The binder covers a broad face of β-strands on a bacteriocin immunity protein from Pseudomonas. Nonpolar side chains lie among acidic and other polar ones on this surface, and the surrounding loops add methionines, leucines and aromatic rings.

Target sequence: MQNSNIISLIKNMGISHKALIQEGLLTDTKLSHMYESEETLELEIAPGVELVFWEETLCLEMITFSFTRALNKANPGFMGMLPYPLDKIRNKRDARLLLGAPMFTKSQMDLFPTELYGWDVYQLDSSLHPEAILDIQYNEDMLVSNILISLVDKNV

The binder is a 68-residue miniprotein that meets the target with three helices.

Starting sequence: SKRIYELQFYSPKVIQATAKNLATYTVLKIDEKKGGLLSDEEKEELFKFYYEIFKKILKEEGEEVRKQ

The two are predicted to dock like this:
Amino acid sequence: MQNSNIISLIKNMGISHKALIQEGLLTDTKLSHMYESEETLELEIAPGVELVFWEETLCLEMITFSFTRALNKANPGFMGMLPYPLDKIRNKRDARLLLGAPMFTKSQMDLFPTELYGWDVYQLDSSLHPEAILDIQYNEDMLVSNILISLVDKNV
Amino acid sequence: SKRIYELQFYSPKVIQATAKNLATYTVLKIDEKKGGLLSDEEKEELFKFYYEIFKKILKEEGEEVRKQ
């Protein structure tokens, strides 16, 4: 996945699946439900990169990056490069040095039989999108495990 | 302002997508602890279990934020 394609997808959050195809940002691939009762549709466009559309509008609402790969090599995590400054963020310390204090944060959660080690939430750099939420999730070593970028609804 | 971003983070759309991501990550961590030996059926059952849990947690947190 090229950096320029990721930037273009982030900038175009909010437009429809059809419009993304018309702009040449996506191939004509059908959206799917992960589960029958969900209100979102998903499309994995590269290892560890998933686009999330709202079913009612078919508009792009979130882009997710997963850095954790399956133990079998058939499902590797995201190995590409994120746009600056996200490409320089490998752990919680990097995030806070580069982005400052998060707007809000979640501490470690103990969940049977595993744990979640928290996340920091920021406003995404306005050069990437003027009104987006950046959610940086961490593992037990404070390394970034997932990055979620979602669109802000101005009318909320 | 931070409040509109906080409320949007806990919107139904964002909760569903975030919960899915968290559940997917959790299943991967559990499978890793099991040496990569979970069947597809076992992974799906674990996913559904954690997906519902994370939606509930995020929904409840969002309700607390709305009371602020």

All structures and outcomes here are computed predictions, and none has been tested by experiment. Each step makes one or two mutations in the baseline, the best design so far, and only an improvement is carried forward.

## Step 1: Q8R

In helix 1 of the binder, Q8 rests against target V152 and D153 and hydrogen-bonds to the D153 backbone. With arginine here, the design scores far above the start and becomes the baseline.

R8 gives up D153 and lies against target I133 and V152. The binder shifts, bringing its Y5 onto target V121 and its F9 and Y10 to target K106. The benefit may come from this reseating of helix 1, since the arginine forms no salt bridge.

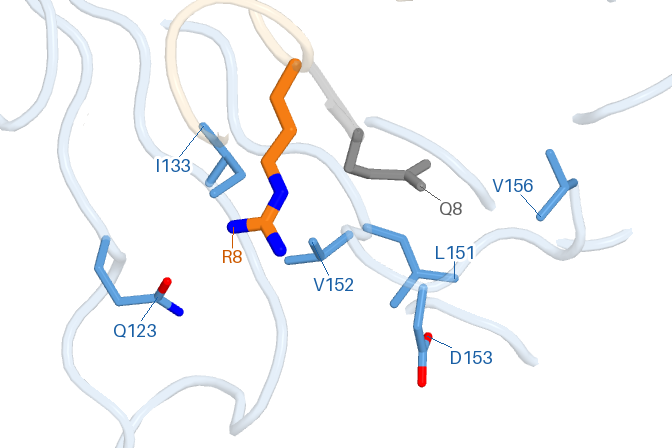
Q8R, with the old side chain gray, the new one orange, and target residues including I133, V152 and D153 blue. The close-ups each come from a single predicted structure, whose polar contacts are dashed; the text counts only contacts that most of the models share.

## Step 2: I57E

Binder I57, in helix 3, only grazes target M109 and L111. Glutamate is predicted to destabilize the complex and is not kept. E57 does contact L111, but these nonpolar neighbors probably offer little compensation for drawing a carboxylate out of water.

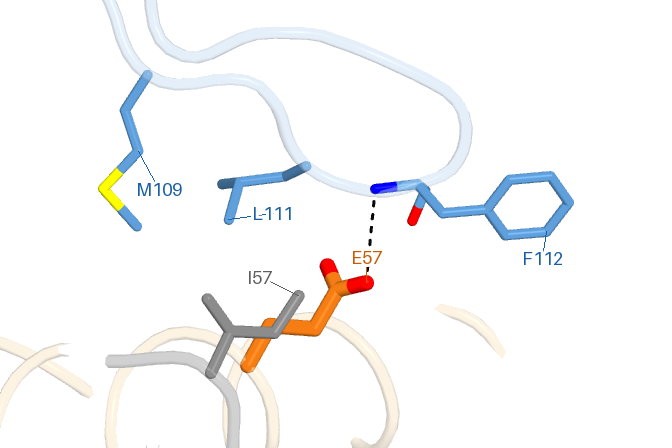
I57E beside target M109, L111 and F112.

## Step 3: K13R

In helix 2, binder K13 touches target M62, forms a salt bridge with E61 and hydrogen-bonds to the L151 backbone. Predicted affinity falls with arginine, so lysine stays.

R13 retains the M62 and L151 contacts but loses the bridge. Despite carrying the same charge, its broader tip seems to fit this spot less well.

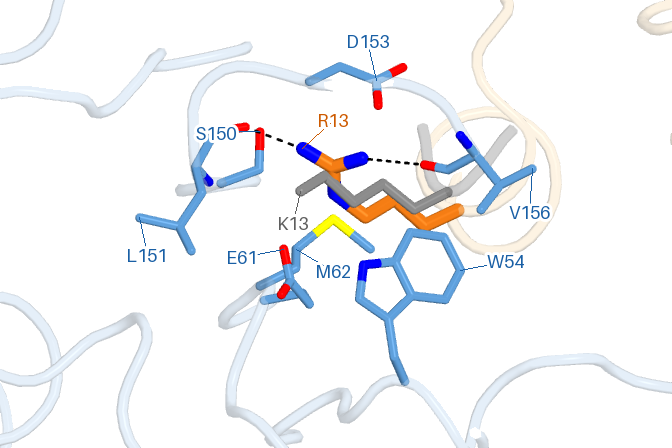
K13R among target E61, M62 and L151.

## Step 4: T24Y

Binder T24, also in helix 2, leans on L71 in a target loop. The tyrosine variant scores below the baseline and is set aside.

Y24 spreads across target T68 through L71 and hydrogen-bonds to the R69 backbone, while binder L28 leaves R69 and binder F47 leaves target M34. The ring may win its contacts at the expense of existing packing.

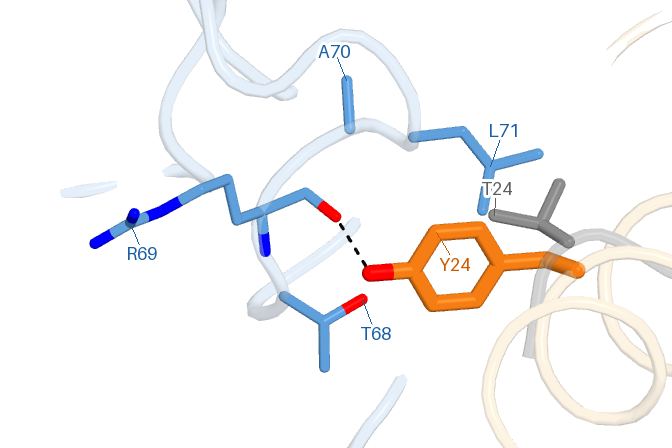
T24Y against the target loop from T68 to L71.

## Step 5: Y51F

Binder Y51, in helix 3, sits against target M34, Y35 and E38, with a hydrogen bond to E38. Removing its hydroxyl makes the design less likely to bind, by the model, and tyrosine is retained. F51 has no lasting target contact, which suggests that the hydrogen bond holds the ring in place.

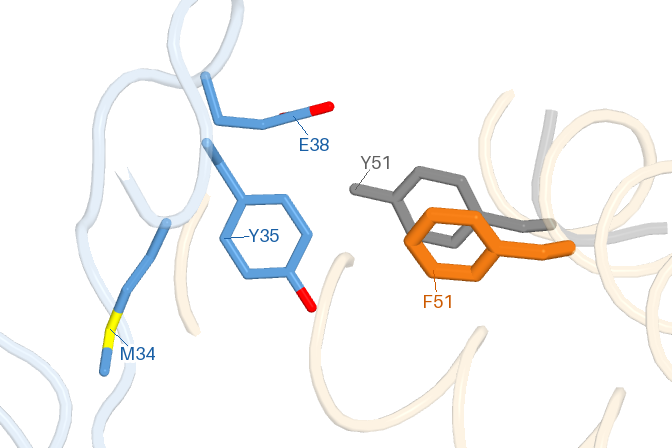
Y51F near target M34, Y35 and E38.

## Step 6: T24I/K43Y

Both binder residues meet target L71, T24 through packing and K43, from helix 3, through a hydrogen bond to its backbone. The pair scores below the baseline and is dropped.

I24 still touches L71, while Y43 lies against target L71 and K73 without the hydrogen bond. Losing that bond is a plausible cost, although the two mutations cannot be judged separately.

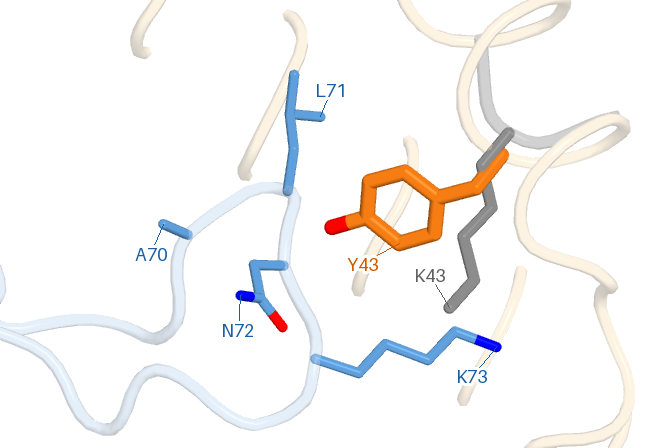
K43Y beside target L71, N72 and K73.

## Step 7: Y5V/Q16S

Binder Y5 fits among target M103, V121, Q123 and I133 and hydrogen-bonds to Q123. In helix 2, binder Q16 hydrogen-bonds to target T40 and E42. Predicted affinity falls with the two mutations, and neither is kept.

V5 reaches only M103, and S16 merely brushes target E38. Both replacements appear too short to reach their former polar partners, so either could be responsible.

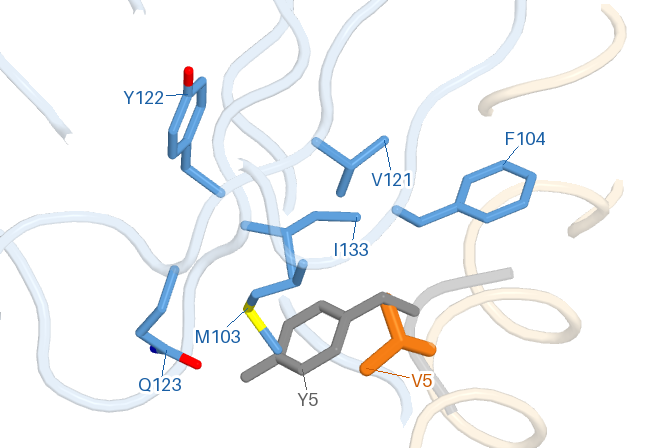
Y5V with target M103, V121, Q123 and I133.

## Step 8: Y10I/K20V

Binder Y10, in helix 1, hydrogen-bonds to target K106. Binder K20, in helix 2, touches target M34 and forms salt bridges with E42 and E50. The combination is predicted to destabilize the complex, so the baseline stands.

I10 now contacts target V156, and V20 contacts target Y35. This nonpolar packing apparently cannot replace the lost polar interactions, though each mutation's share is unknown.

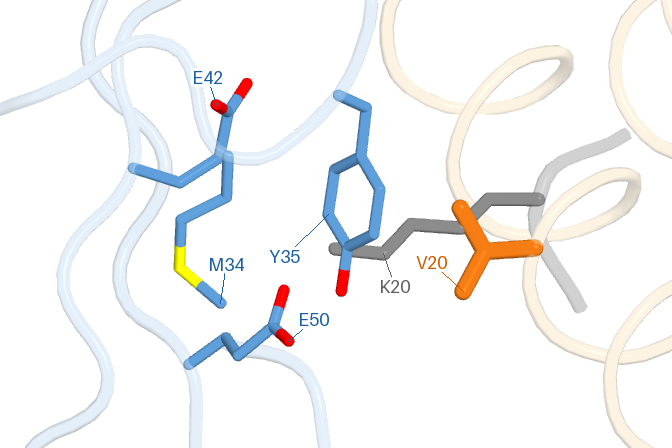
K20V near target M34, Y35, E42 and E50.

## Step 9: F47Y/L58P

In helix 3, binder F47 nestles against target M34, Y35 and L71, whereas binder L58 makes no persistent target contact. The variant scores far below the baseline and is discarded.

Y47 keeps the same partners and P58 has none, so the local contacts do not explain the drop. Proline lacks a backbone amide hydrogen and may disrupt the helix, but a cost from the new hydroxyl cannot be excluded.

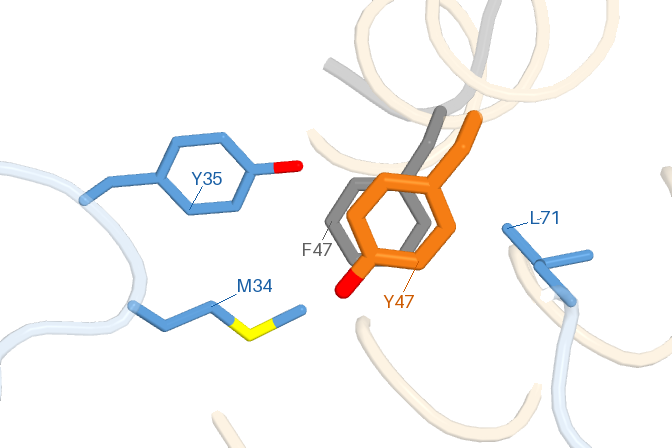
F47Y against target M34, Y35 and L71.

## Step 10: K20E

This mutation reverses the charge of binder K20, the partner of target E42 and E50. Predicted affinity falls sharply, and lysine stays.

E20 hydrogen-bonds to target Y35, but both salt bridges vanish and its carboxylate lies close to that of E50. Repulsion probably compounds the lost attraction, consistent with the milder decline of the design carrying neutral valine here.

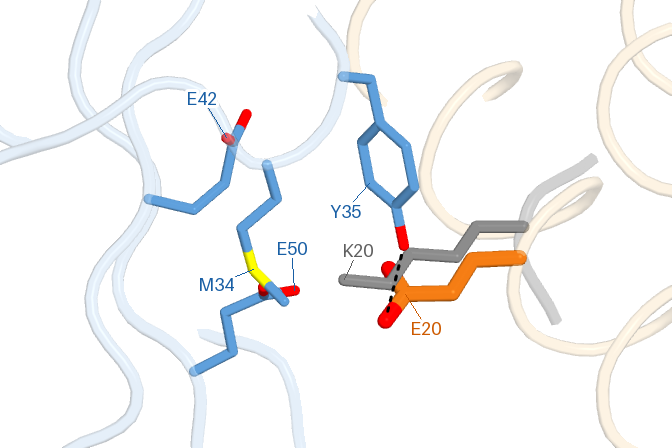
K20E with target Y35, E42 and E50.

## Step 11: Y51K

Lysine replaces binder Y51, whose ring meets target M34 and Y35 and whose hydroxyl bonds to E38. By the model, the variant is less likely to bind, and it is not kept.

Although lysine could in principle pair with E38, K51 settles on no target residue. Together with Y51F, this suggests that the site needs both ring and hydroxyl.

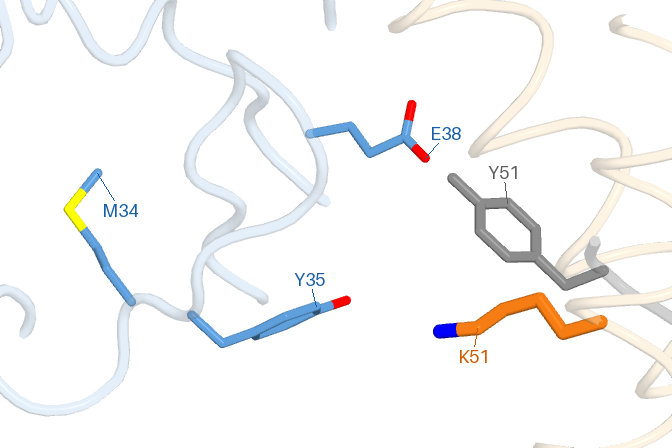
Y51K near target M34, Y35 and E38.

## Step 12: K2E/Y25A

Binder K2, in helix 1, lightly touches target M103 and F104, while binder Y25, in helix 2, lies on target L116 and Y117. The pair is predicted to stabilize the complex and joins Q8R in the baseline.

E2 rests on target F104 and A25 on target E115. Binder L22 and F54 both gain contact with target T114, although the salt bridges from binder K20 and K29 to target E42 and E140, respectively, are lost. Alanine may let the T114 loop settle closer, but neither mutation is tested alone.

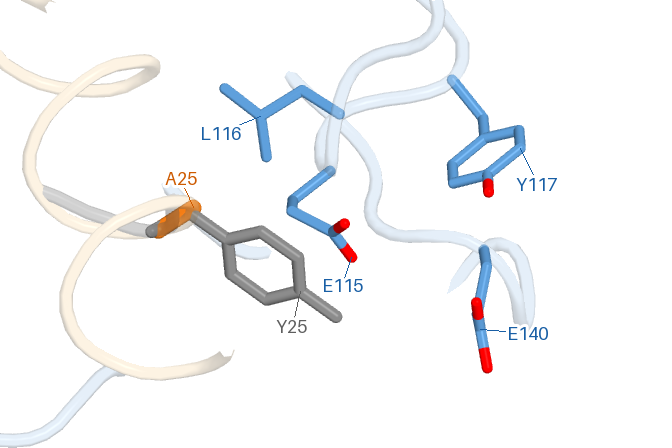
Y25A beside target E115, L116 and Y117.

## Step 13: L22K/E44F

Binder L22, in helix 2, tucks against target T114, L116 and W119, and binder E44, in helix 3, skims target N72. The variant scores below the new baseline and is dropped.

K22 keeps L116 and hydrogen-bonds to the backbone of target Y138, while F44 finds no steady partner. Salt bridges appear elsewhere, but the lost packing on T114 and W119 may outweigh them. An exposed phenylalanine could also contribute.

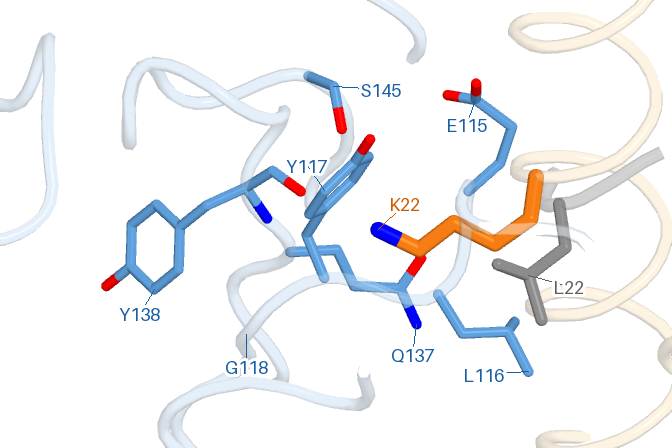
L22K near target L116, Q137 and Y138.

## Step 14: A17E/F47W

Binder A17, in helix 2, faces target M62 and L148, and binder F47 contacts target M34, Y35 and L71. With both enlarged, predicted affinity falls and the baseline is unchanged.

E17 adds contact with target T64 but brings its charge near target E42 and E50, and W47 loses M34. Repulsion, a poorer ring fit or both could account for the result.

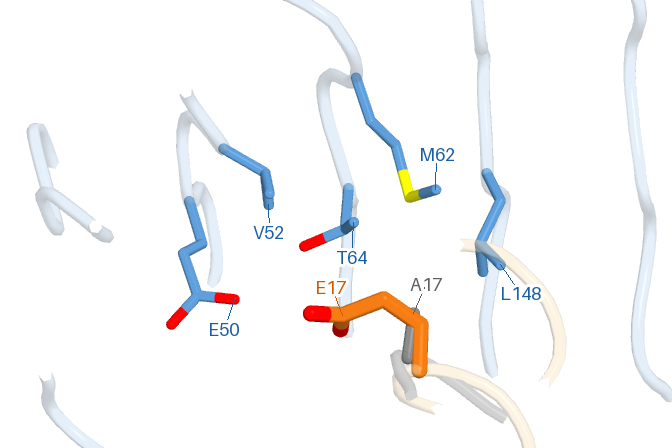
A17E among target E50, M62, T64 and L148.

## Step 15: E2K/K34E

Binder E2, which lies on target F104, reverts to lysine, and binder K34, a helix 2 residue without lasting target contact, becomes glutamate. The design scores far below the baseline and is rejected.

K2 again only brushes target M103 and F104, E34 remains unengaged, and binder F9 loses target V121 and D135. The small changes at the mutated sites hardly explain so large a drop, and the accompanying K34E prevents assigning it to position 2.

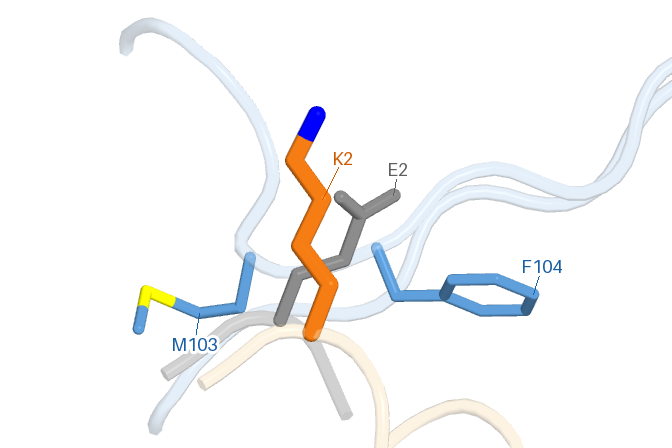
E2K beside target M103 and F104.

## Step 16: E6Q/R8Y

In helix 1, binder E6 touches target F104, and binder R8 touches target I133 and V152. Predicted affinity is essentially unchanged, so the baseline is retained.

Q6 keeps F104, and Y8 keeps both of arginine's partners while adding target D153 and V156. Arginine and tyrosine both reach I133, unlike the original glutamine, so reach may matter more than charge at position 8.

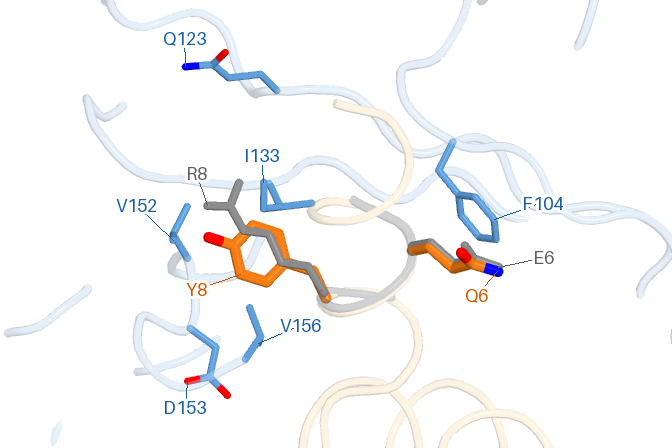
E6Q/R8Y with target F104, I133, V152, D153 and V156.

## What the predictions favor

The best design is Q8R/K2E/Y25A. It scores far above the start, and its interface is predicted with confidence.

Final sequence: SERIYELRFYSPKVIQATAKNLATATVLKIDEKKGGLLSDEEKEELFKFYYEIFKKILKEEGEEVRKQ

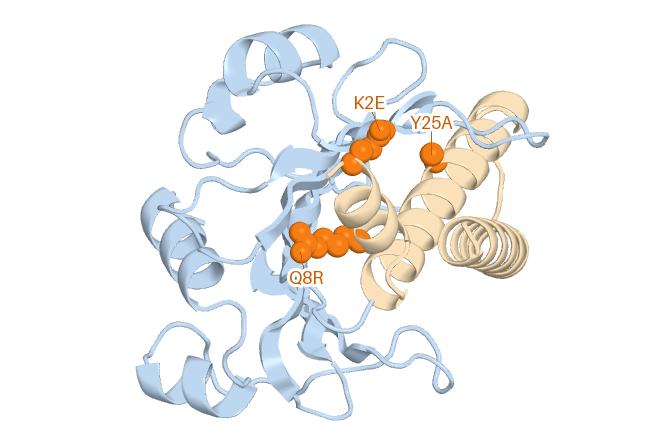
The final complex, with the target pale blue, the binder pale orange and the side chains changed from the start as orange spheres.

In binder helix 1, the predictions favor a large residue at position 8 that reaches target I133 and V152. Beside it, aromatic Y5 and F9 cover the target strands around V121, and Y10 hydrogen-bonds to target K106. Binder E2 and A25 are favored as a pair.

In helix 2, the preference is for lysines at 13 and 20, facing target E61 and E50. The best design also keeps a hydrogen-bonding glutamine at 16, a small neutral residue at 17 and a nonpolar one at 22. In helix 3, it places F47 and Y51 over target M34 and Y35, with the tyrosine hydroxyl bonded to target E38.

The predictions disfavor carboxylates near target E42 and E50 or against the nonpolar loop around M109, as well as designs that shorten hydrogen-bonding side chains or put proline in a helix. Added bulk, as at binder position 24, is best avoided where it displaces existing contacts.